# Fitting a minibinder to a TlpA disulfide reductase

A tryptophan sits on a loop just ahead of the paired cysteines of our target, a TlpA family protein disulfide reductase from Sedimenticola. Its broad ring faces a 91-residue minibinder, which meets the site with its third and fourth helices and the loop between them.

Target sequence: MRLFQLEQATPVVPAPGLALPGLDGTMHQLSDYQGQVVVINFWSTWCAPCRREMPALEKAWQRLKPAGVVVLAVAMQDDPEMVRRFLQESGVTFPILLDQDGKASQQWSFSGIPATFVLDKRSRIIYRAMGLREWDSDEIIHRLIELAERE

Starting binder: DREPDFEEEFEEFYRRFIRRAENEKEKEKFKKLMKAIRDAFNESGDPEDLRKAIADYNDPFFDFFWPPEFWEIIRFIKRYFRRKQKRRDDD

In silico complex, binder last:
Amino acid sequence: MRLFQLEQATPVVPAPGLALPGLDGTMHQLSDYQGQVVVINFWSTWCAPCRREMPALEKAWQRLKPAGVVVLAVAMQDDPEMVRRFLQESGVTFPILLDQDGKASQQWSFSGIPATFVLDKRSRIIYRAMGLREWDSDEIIHRLIELAERE
Amino acid sequence: DREPDFEEEFEEFYRRFIRRAENEKEKEKFKKLMKAIRDAFNESGDPEDLRKAIADYNDPFFDFFWPPEFWEIIRFIKRYFRRKQKRRDDD
């Protein structure tokens, strides 16, 4: 398996809606990110490979932020206290959203985690990654920047 | 009026979970995971230590991706500790 490969979505379809609070109570909606490439990561504090990829995802976030790329991580069926503890221990800085009952995540097409979707500027799913990735690899970073440079 | 017994409830959950497993390779990997969970509980019995043991579980099969059956295991653990805590609060 190659940890720098993204599966191209065929066909390209609109993403499901998403409206979830962050740890600070701030609401995030996908409509707030129209015009930006969005990386949406579904994870849990219980999930070892999810936690293992977070440092790479943070490094990717720092490299992608200047290009206007947004990273959102959706904590599934997790206690906010456990999510906060993970944040404190890991030091990741991208927004973490809370889907405590898992209902928002059910509208997305995946069966296990970590699961990541890359949306273009029109909120259409362009790439998928089922499983852990080296998010800060040059191949992934260049592909996401290329997507962000499109109109 | 009896206190929840982790070993008894875990054994019953384990048998049901493994019986439903259709993929023999996945079945064997889940058997090993479930053994690690039992061992972690027997060592500490603390829910946070058990959470860490599961989150840090290192097996190549699970290194990349956790299948949806994992949520059944997590729900069992969360339910057990919720009932154990409620029992202590009711005393």

Every structure and outcome here is a computed prediction, not a laboratory measurement. Each variant is compared with its parent, the best design so far. Residues belong to the binder unless marked as the target's.

## Around target Trp46

Q: Is binding predicted to be tighter or looser after Pro47 to Ile, Arg51 to Gln and Ile54 to Leu?

A: Neither, really, so the parent stays. Ile47 reaches target Trp46, Leu54 keeps touching it, and Gln51 hydrogen-bonds to the backbone of target Thr45. Trp71 loses target Ser44, perhaps offsetting those additions.

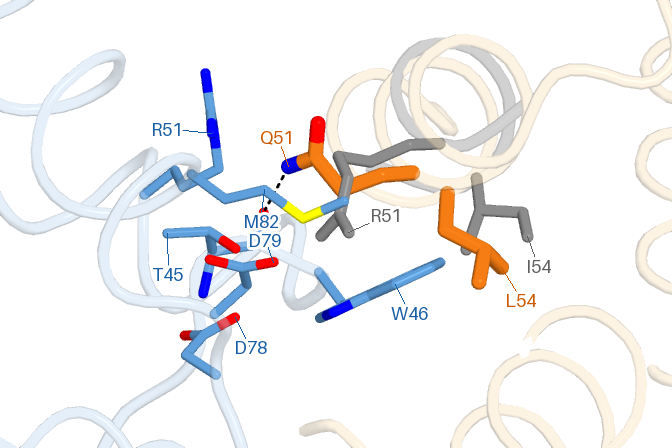
Arg51 to Gln and Ile54 to Leu near target Thr45 and Trp46, with old side chains gray, new ones orange and target residues blue. In every panel, a dashed line is a polar contact in that particular model; the text follows the consensus of the predictions, so the two can differ.

Q: Should Arg51 to Gln with Asn58 to Thr count as a gain-of-binding variant?

A: No, predicted binding falls sharply, and the binder has no reliable placement. In the parent, Arg51 lies against target Trp46 and Met82, while Asn58 only grazes target Arg52. Gln51 is tolerated in the previous variant, so suspicion falls on Thr58, which may reshape the loop.

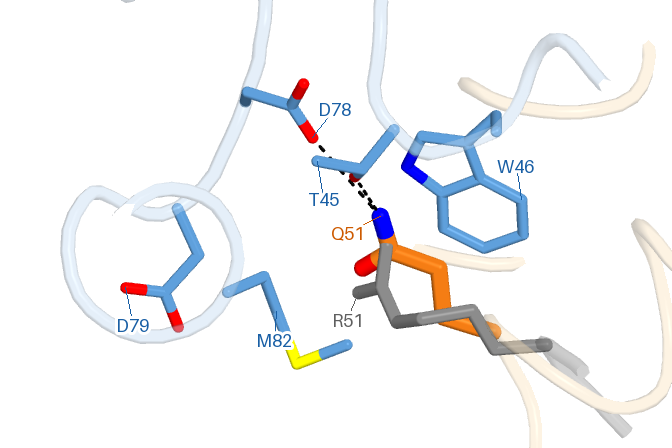
Arg51 to Gln beside target Thr45, Trp46 and Met82.

Q: Should I prioritize a binder with Asp63 to Pro, Trp71 to Arg and Ile74 to Gly?

A: No, expected binding is far weaker, with no dependable structure. The mutations remove a salt bridge to target Arg52, a ring against target Met76 and Ile113, and a contact with target Trp46. Their costs cannot be separated here.

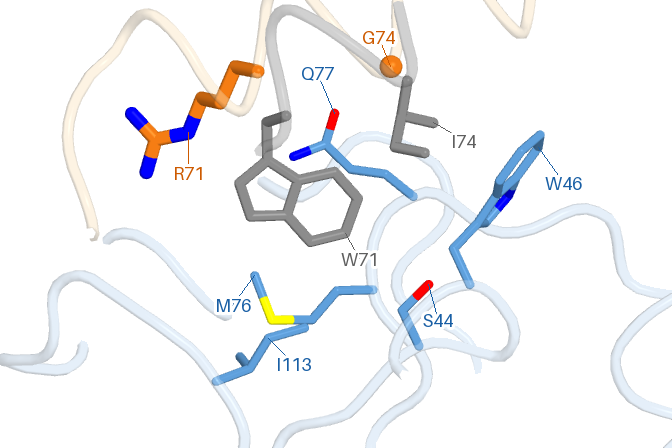
Trp71 to Arg and Ile74 to Gly, overlaid on the parent's pose, near target Trp46, Met76 and Ile113.

Q: Should Pro47 to Ile, Arg51 to Gln and Ala55 to Ile make binding worse than the parent's?

A: No, it is predicted to improve, and this becomes the parent. Ile47 adds packing against target Trp46 and Met82, Gln51 hydrogen-bonds to target Thr45, and Ile55 offers target Trp46 and Arg51 more surface than alanine does. Fuller burial of the tryptophan may explain the gain, though no mutation is isolated.

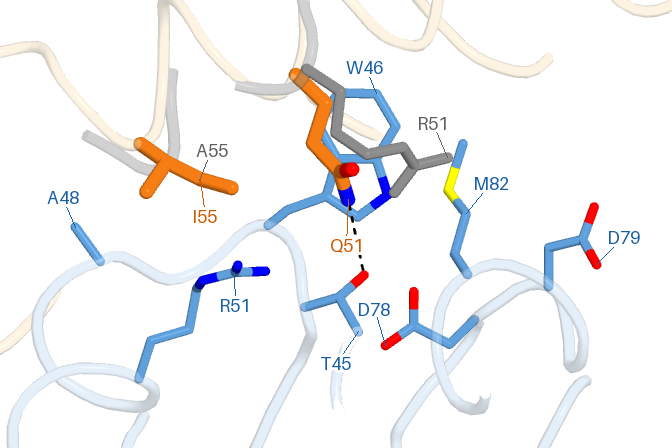
Arg51 to Gln and Ala55 to Ile near target Thr45, Trp46 and Arg51.

## Along the helix faces

Q: Tighter or looser after Glu48 to Ala?

A: Neither, by prediction, and Glu48 stays. Its salt bridge to target Arg85 disappears, while another forms between Arg82 and target Asp79. The original bridge may be worth little, or the shifted contacts may compensate.

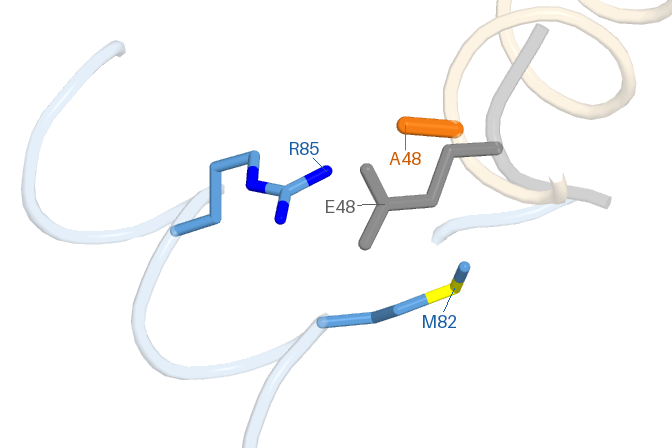
Glu48 to Ala near target Met82 and Arg85.

Q: Does Gln51 to Ser with Ile77 to Phe gain binding?

A: No, the modelled loss is large, and the complex becomes uncertain. Both original residues touch target Trp46. Serine may be too short to preserve glutamine's bond to target Thr45, or phenylalanine may crowd the ring.

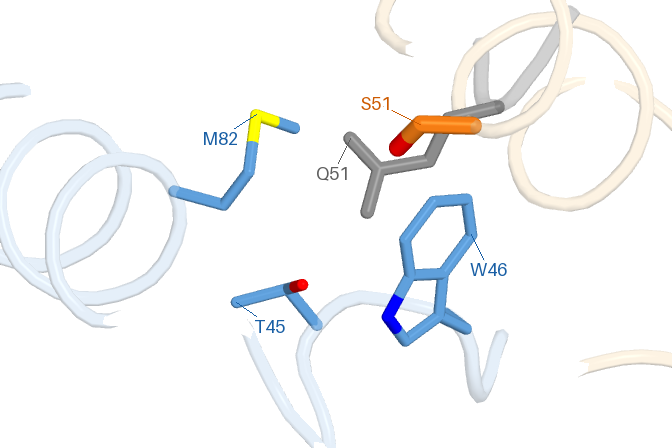
Gln51 to Ser near target Thr45, Trp46 and Met82.

Q: Is Lys78 to Met worth prioritizing?

A: Yes, predicted binding rises, and Met78 is carried forward. Lysine hydrogen-bonds to the backbone of target Gln77, whereas methionine only brushes target Trp46, Gln77 and Asp79. These contacts do not explain the gain, though an uncharged chain may be easier to bury.

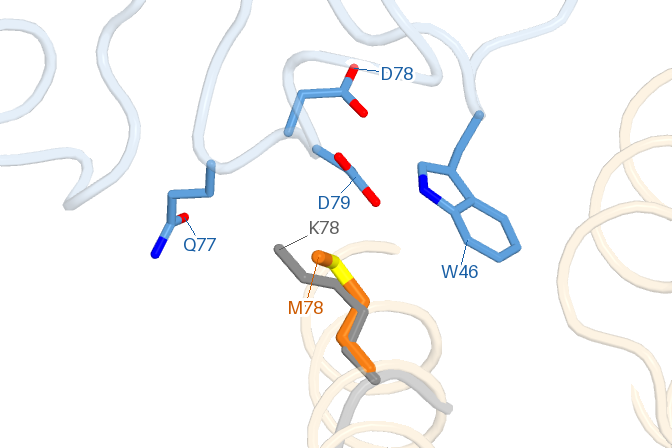
Lys78 to Met near target Trp46, Gln77 and Asp79.

Q: Should Ile54 to Leu with Ile74 to Gly bind worse than the parent?

A: Yes, far worse by prediction, with no trustworthy placement. Both isoleucines rest against target Trp46. Leu54 is tolerated in an earlier combination, making Gly74 the likelier culprit: glycine removes packing surface and tends to destabilize helices.

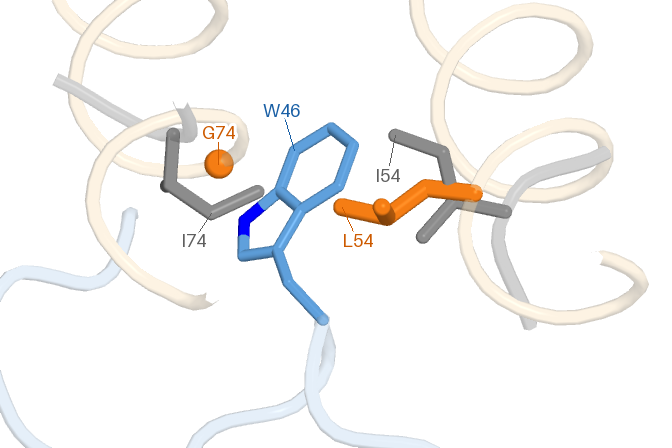
Ile54 to Leu and Ile74 to Gly around target Trp46.

## The binding loop and its flanking helices

Q: Tighter or looser after Arg20 to Leu, Trp66 to Val and Trp71 to Arg?

A: Much looser, as modelled. Val66 keeps the backbone bond to target Ile113 but no longer reaches target Trp46, and Arg71 loses target Ser44 and Ile113. Position 20 makes no lasting contact either way, so the missing rings probably matter most.

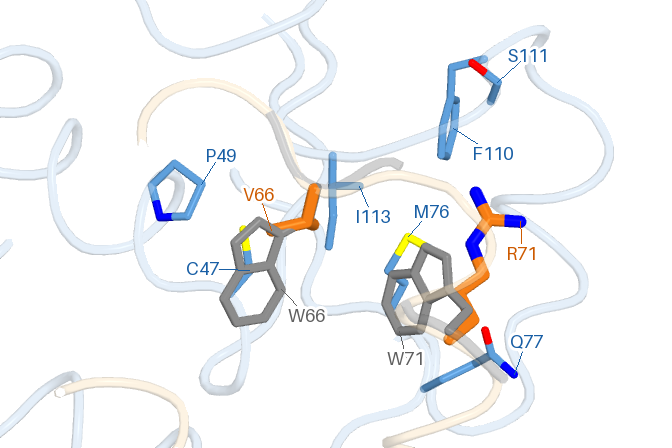
Trp66 to Val and Trp71 to Arg near target Cys47, Pro49, Met76 and Ile113.

Q: Is Asp63 to Pro alone a gain-of-binding mutation?

A: No, it loses predicted binding. Asp63 holds target Arg52 through a salt bridge and a backbone hydrogen bond, while proline merely skims target Pro49. Its rigid ring may also distort the loop.

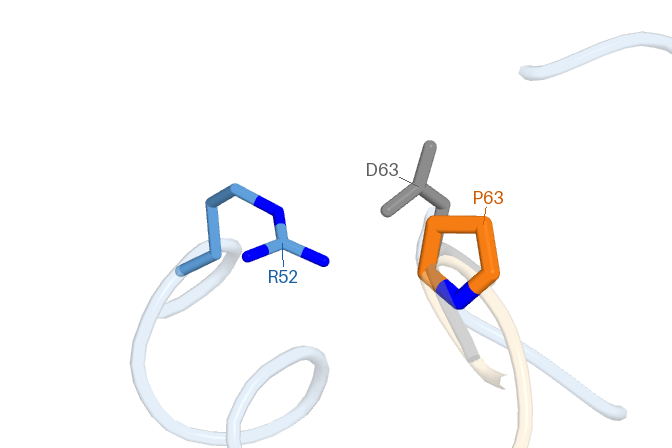
Asp63 to Pro beside target Arg52.

Q: Should I prioritize Glu48 to Asp with Phe65 to Gly?

A: No, computed binding drops steeply. Asp48 preserves the bridge to target Arg85, but Gly65 gives up packing against target Gly112, Ile113, Met130 and Gly131. Neighboring Asp63 and Phe64 also lose backbone bonds, suggesting that the Phe65 ring steadies the loop.

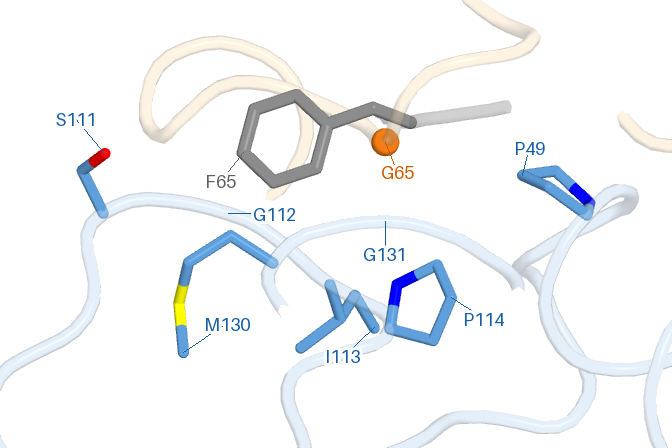
Phe65 to Gly near target Gly112, Ile113, Met130 and Gly131.

Q: Would Leu50 to Lys, Gln51 to Arg and Ile74 to Ser leave binding worse than the parent's?

A: Yes, it is predicted to be much worse, and no convincing complex emerges. All three positions border target Trp46, where added charge and a small polar serine plausibly fit poorly. The starting design accommodates Arg51, so that mutation alone is an unlikely explanation.

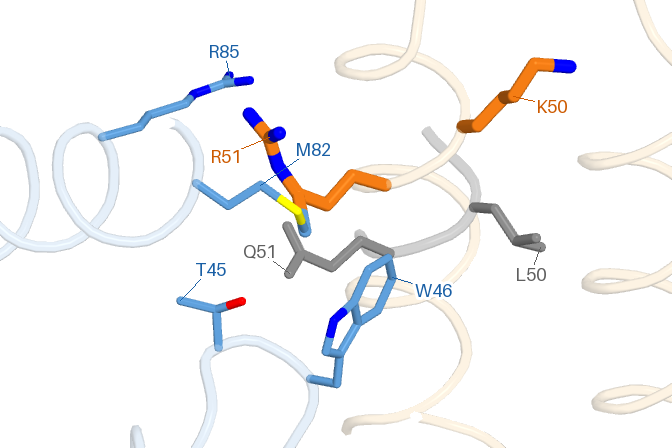
Gln51 to Arg and Leu50 to Lys near target Thr45, Trp46 and Met82.

## Beside target Ser111 and Ile113

Q: Tighter or looser after Pro68 to Met and Phe70 to Val?

A: Tighter, by prediction, and both mutations join the parent. Proline touches only target Ser111, while methionine extends across target Phe110, Ser111 and Gly112. It also has the backbone NH that proline lacks, and a backbone hydrogen bond to target Ser111 appears. Val70 gives up a glancing contact with target Trp46. The new contacts center on Met68, but neither mutation is tested alone.

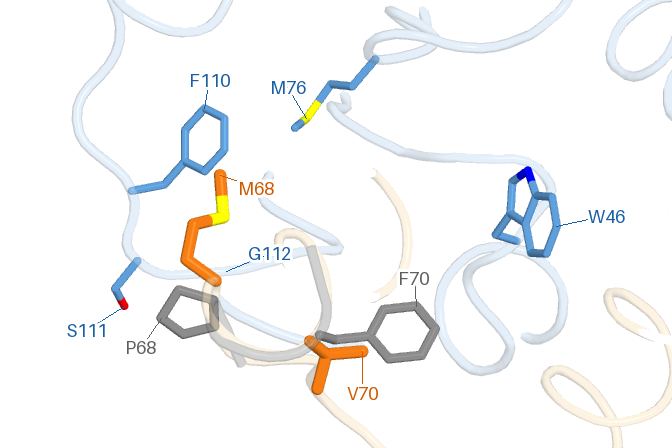
Pro68 to Met and Phe70 to Val near target Trp46, Phe110, Ser111 and Gly112.

Q: Does Phe65 to Leu count as a gain of binding?

A: No, modelled binding weakens. Leucine retains target Gly112, Ile113 and Gly131 but loses target Ser111 and Met130. Being hydrophobic is apparently not enough, and a broad, flat ring may lie better against these glycines.

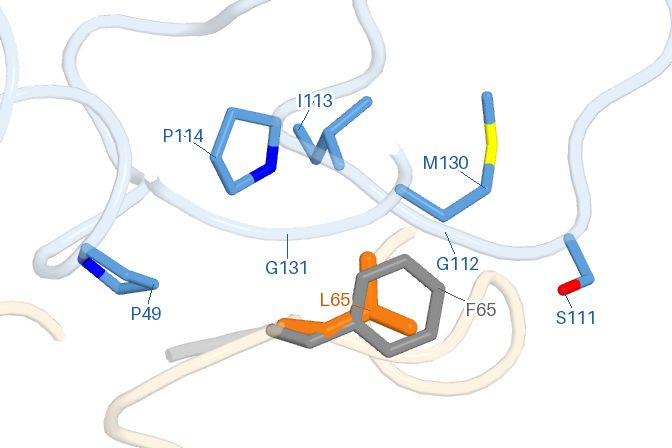
Phe65 to Leu near target Ser111, Ile113 and Met130.

Q: Does Trp71 to Arg, on its own, deserve priority?

A: No, expected binding falls a long way. Arginine still touches target Met76 and hydrogen-bonds to target Gln77, but loses target Ser44 and Ile113. A slender, charged chain seems a poor substitute for the ring, consistent with both earlier Arg71 variants.

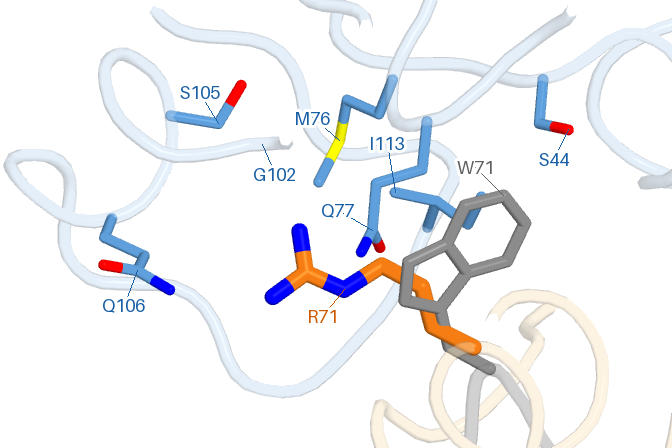
Trp71 to Arg among target Ser44, Met76, Gln77 and Ile113.

## Around the rim of the site

Q: Should Glu48 to Gln bind worse than the parent?

A: No, the prediction is about the same, and the parent stays. Glutamine trades the salt bridge for a faint contact with target Arg85. As with alanine, this suggests the charge is dispensable.

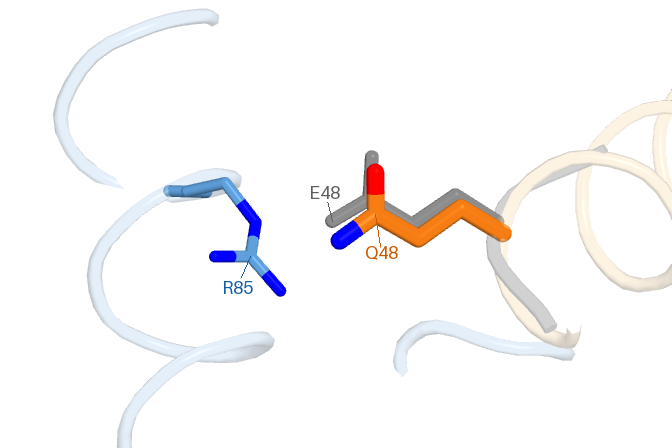
Glu48 to Gln beside target Arg85.

Q: Tighter or looser after Leu50 to Pro, Phe62 to Leu and Met68 to Val?

A: Far looser, as computed. Val68 keeps the backbone bond to target Ser111 but loses target Phe110 and Gly112, while position 62 still only grazes target Pro49. Pro50 may disrupt its helix, since nearby Ile47 and Glu48 lose their contacts. The blame could be shared.

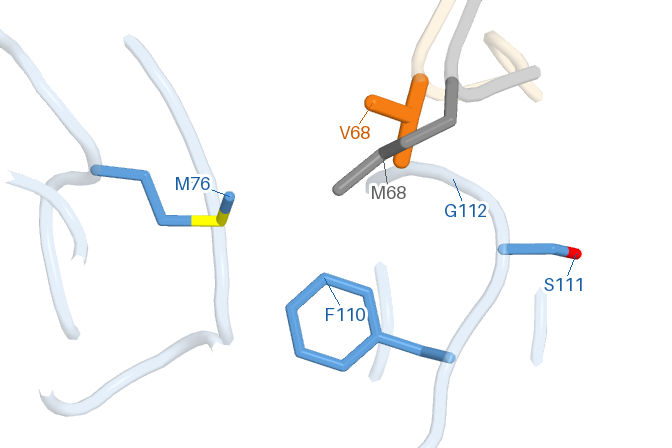
Met68 to Val near target Phe110, Ser111 and Gly112.

Q: Is Asp63 to Tyr a gain-of-binding mutation?

A: No, it is predicted to be neutral, so Asp63 stays. Tyrosine keeps the backbone hydrogen bond to target Arg52 and rests against that arginine. Set beside the proline result, this suggests that backbone geometry matters more here than charge.

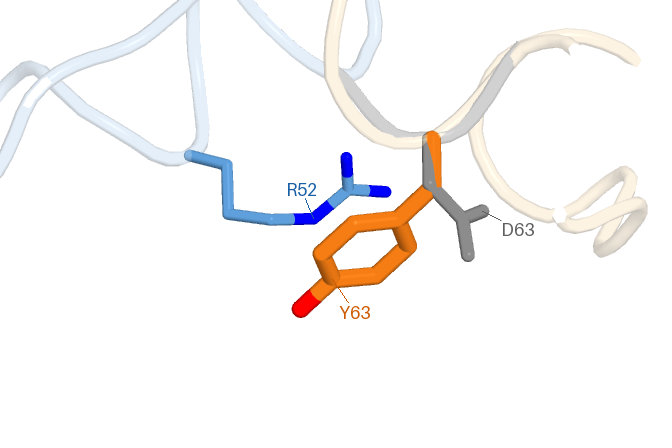
Asp63 to Tyr beside target Arg52.

## The whole interface

The best design carries Pro47 to Ile, Arg51 to Gln, Ala55 to Ile, Pro68 to Met, Phe70 to Val and Lys78 to Met. Its interface is confidently modelled, and it is predicted to bind far better than the starting binder.

Final sequence: DREPDFEEEFEEFYRRFIRRAENEKEKEKFKKLMKAIRDAFNESGDIEDLQKAIIDYNDPFFDFFWPMEVWEIIRFIMRYFRRKQKRRDDD

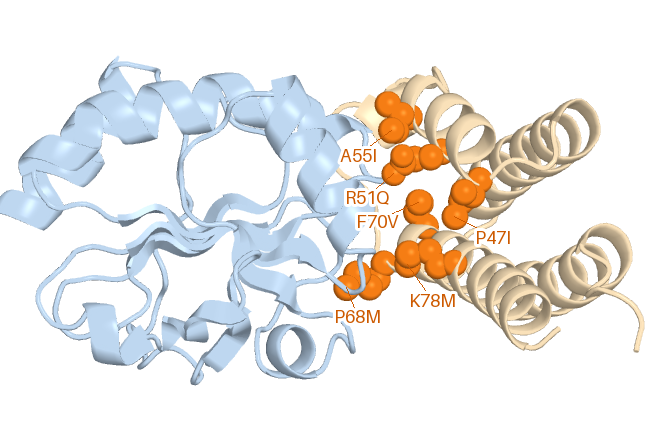
The final complex, with the target pale blue, the binder pale orange and mutated side chains as orange spheres.

The predictions favor a largely nonpolar collar around target Trp46, here made of Ile47, Ile54, Ile74, Ile77 and Met78. Gln51 adds hydrogen bonding to target Thr45, and Ile55 rests against target Arg51. They also favor aromatic rings at Phe65 and Trp71, probably at Trp66 too, and a long hydrophobic chain at position 68, although the last two are only tested in combinations. Backbone hydrogen bonds from positions 63, 64, 66 and 68 tie the binder to target Arg52, Leu132, Ile113 and Ser111.

The negative charges at positions 48 and 63 appear optional. The predictions argue against shrinking Phe65, placing arginine at 71 or placing proline at 63. On the weaker evidence of combined mutations, they also discourage glycine or serine at 74 and proline at 50.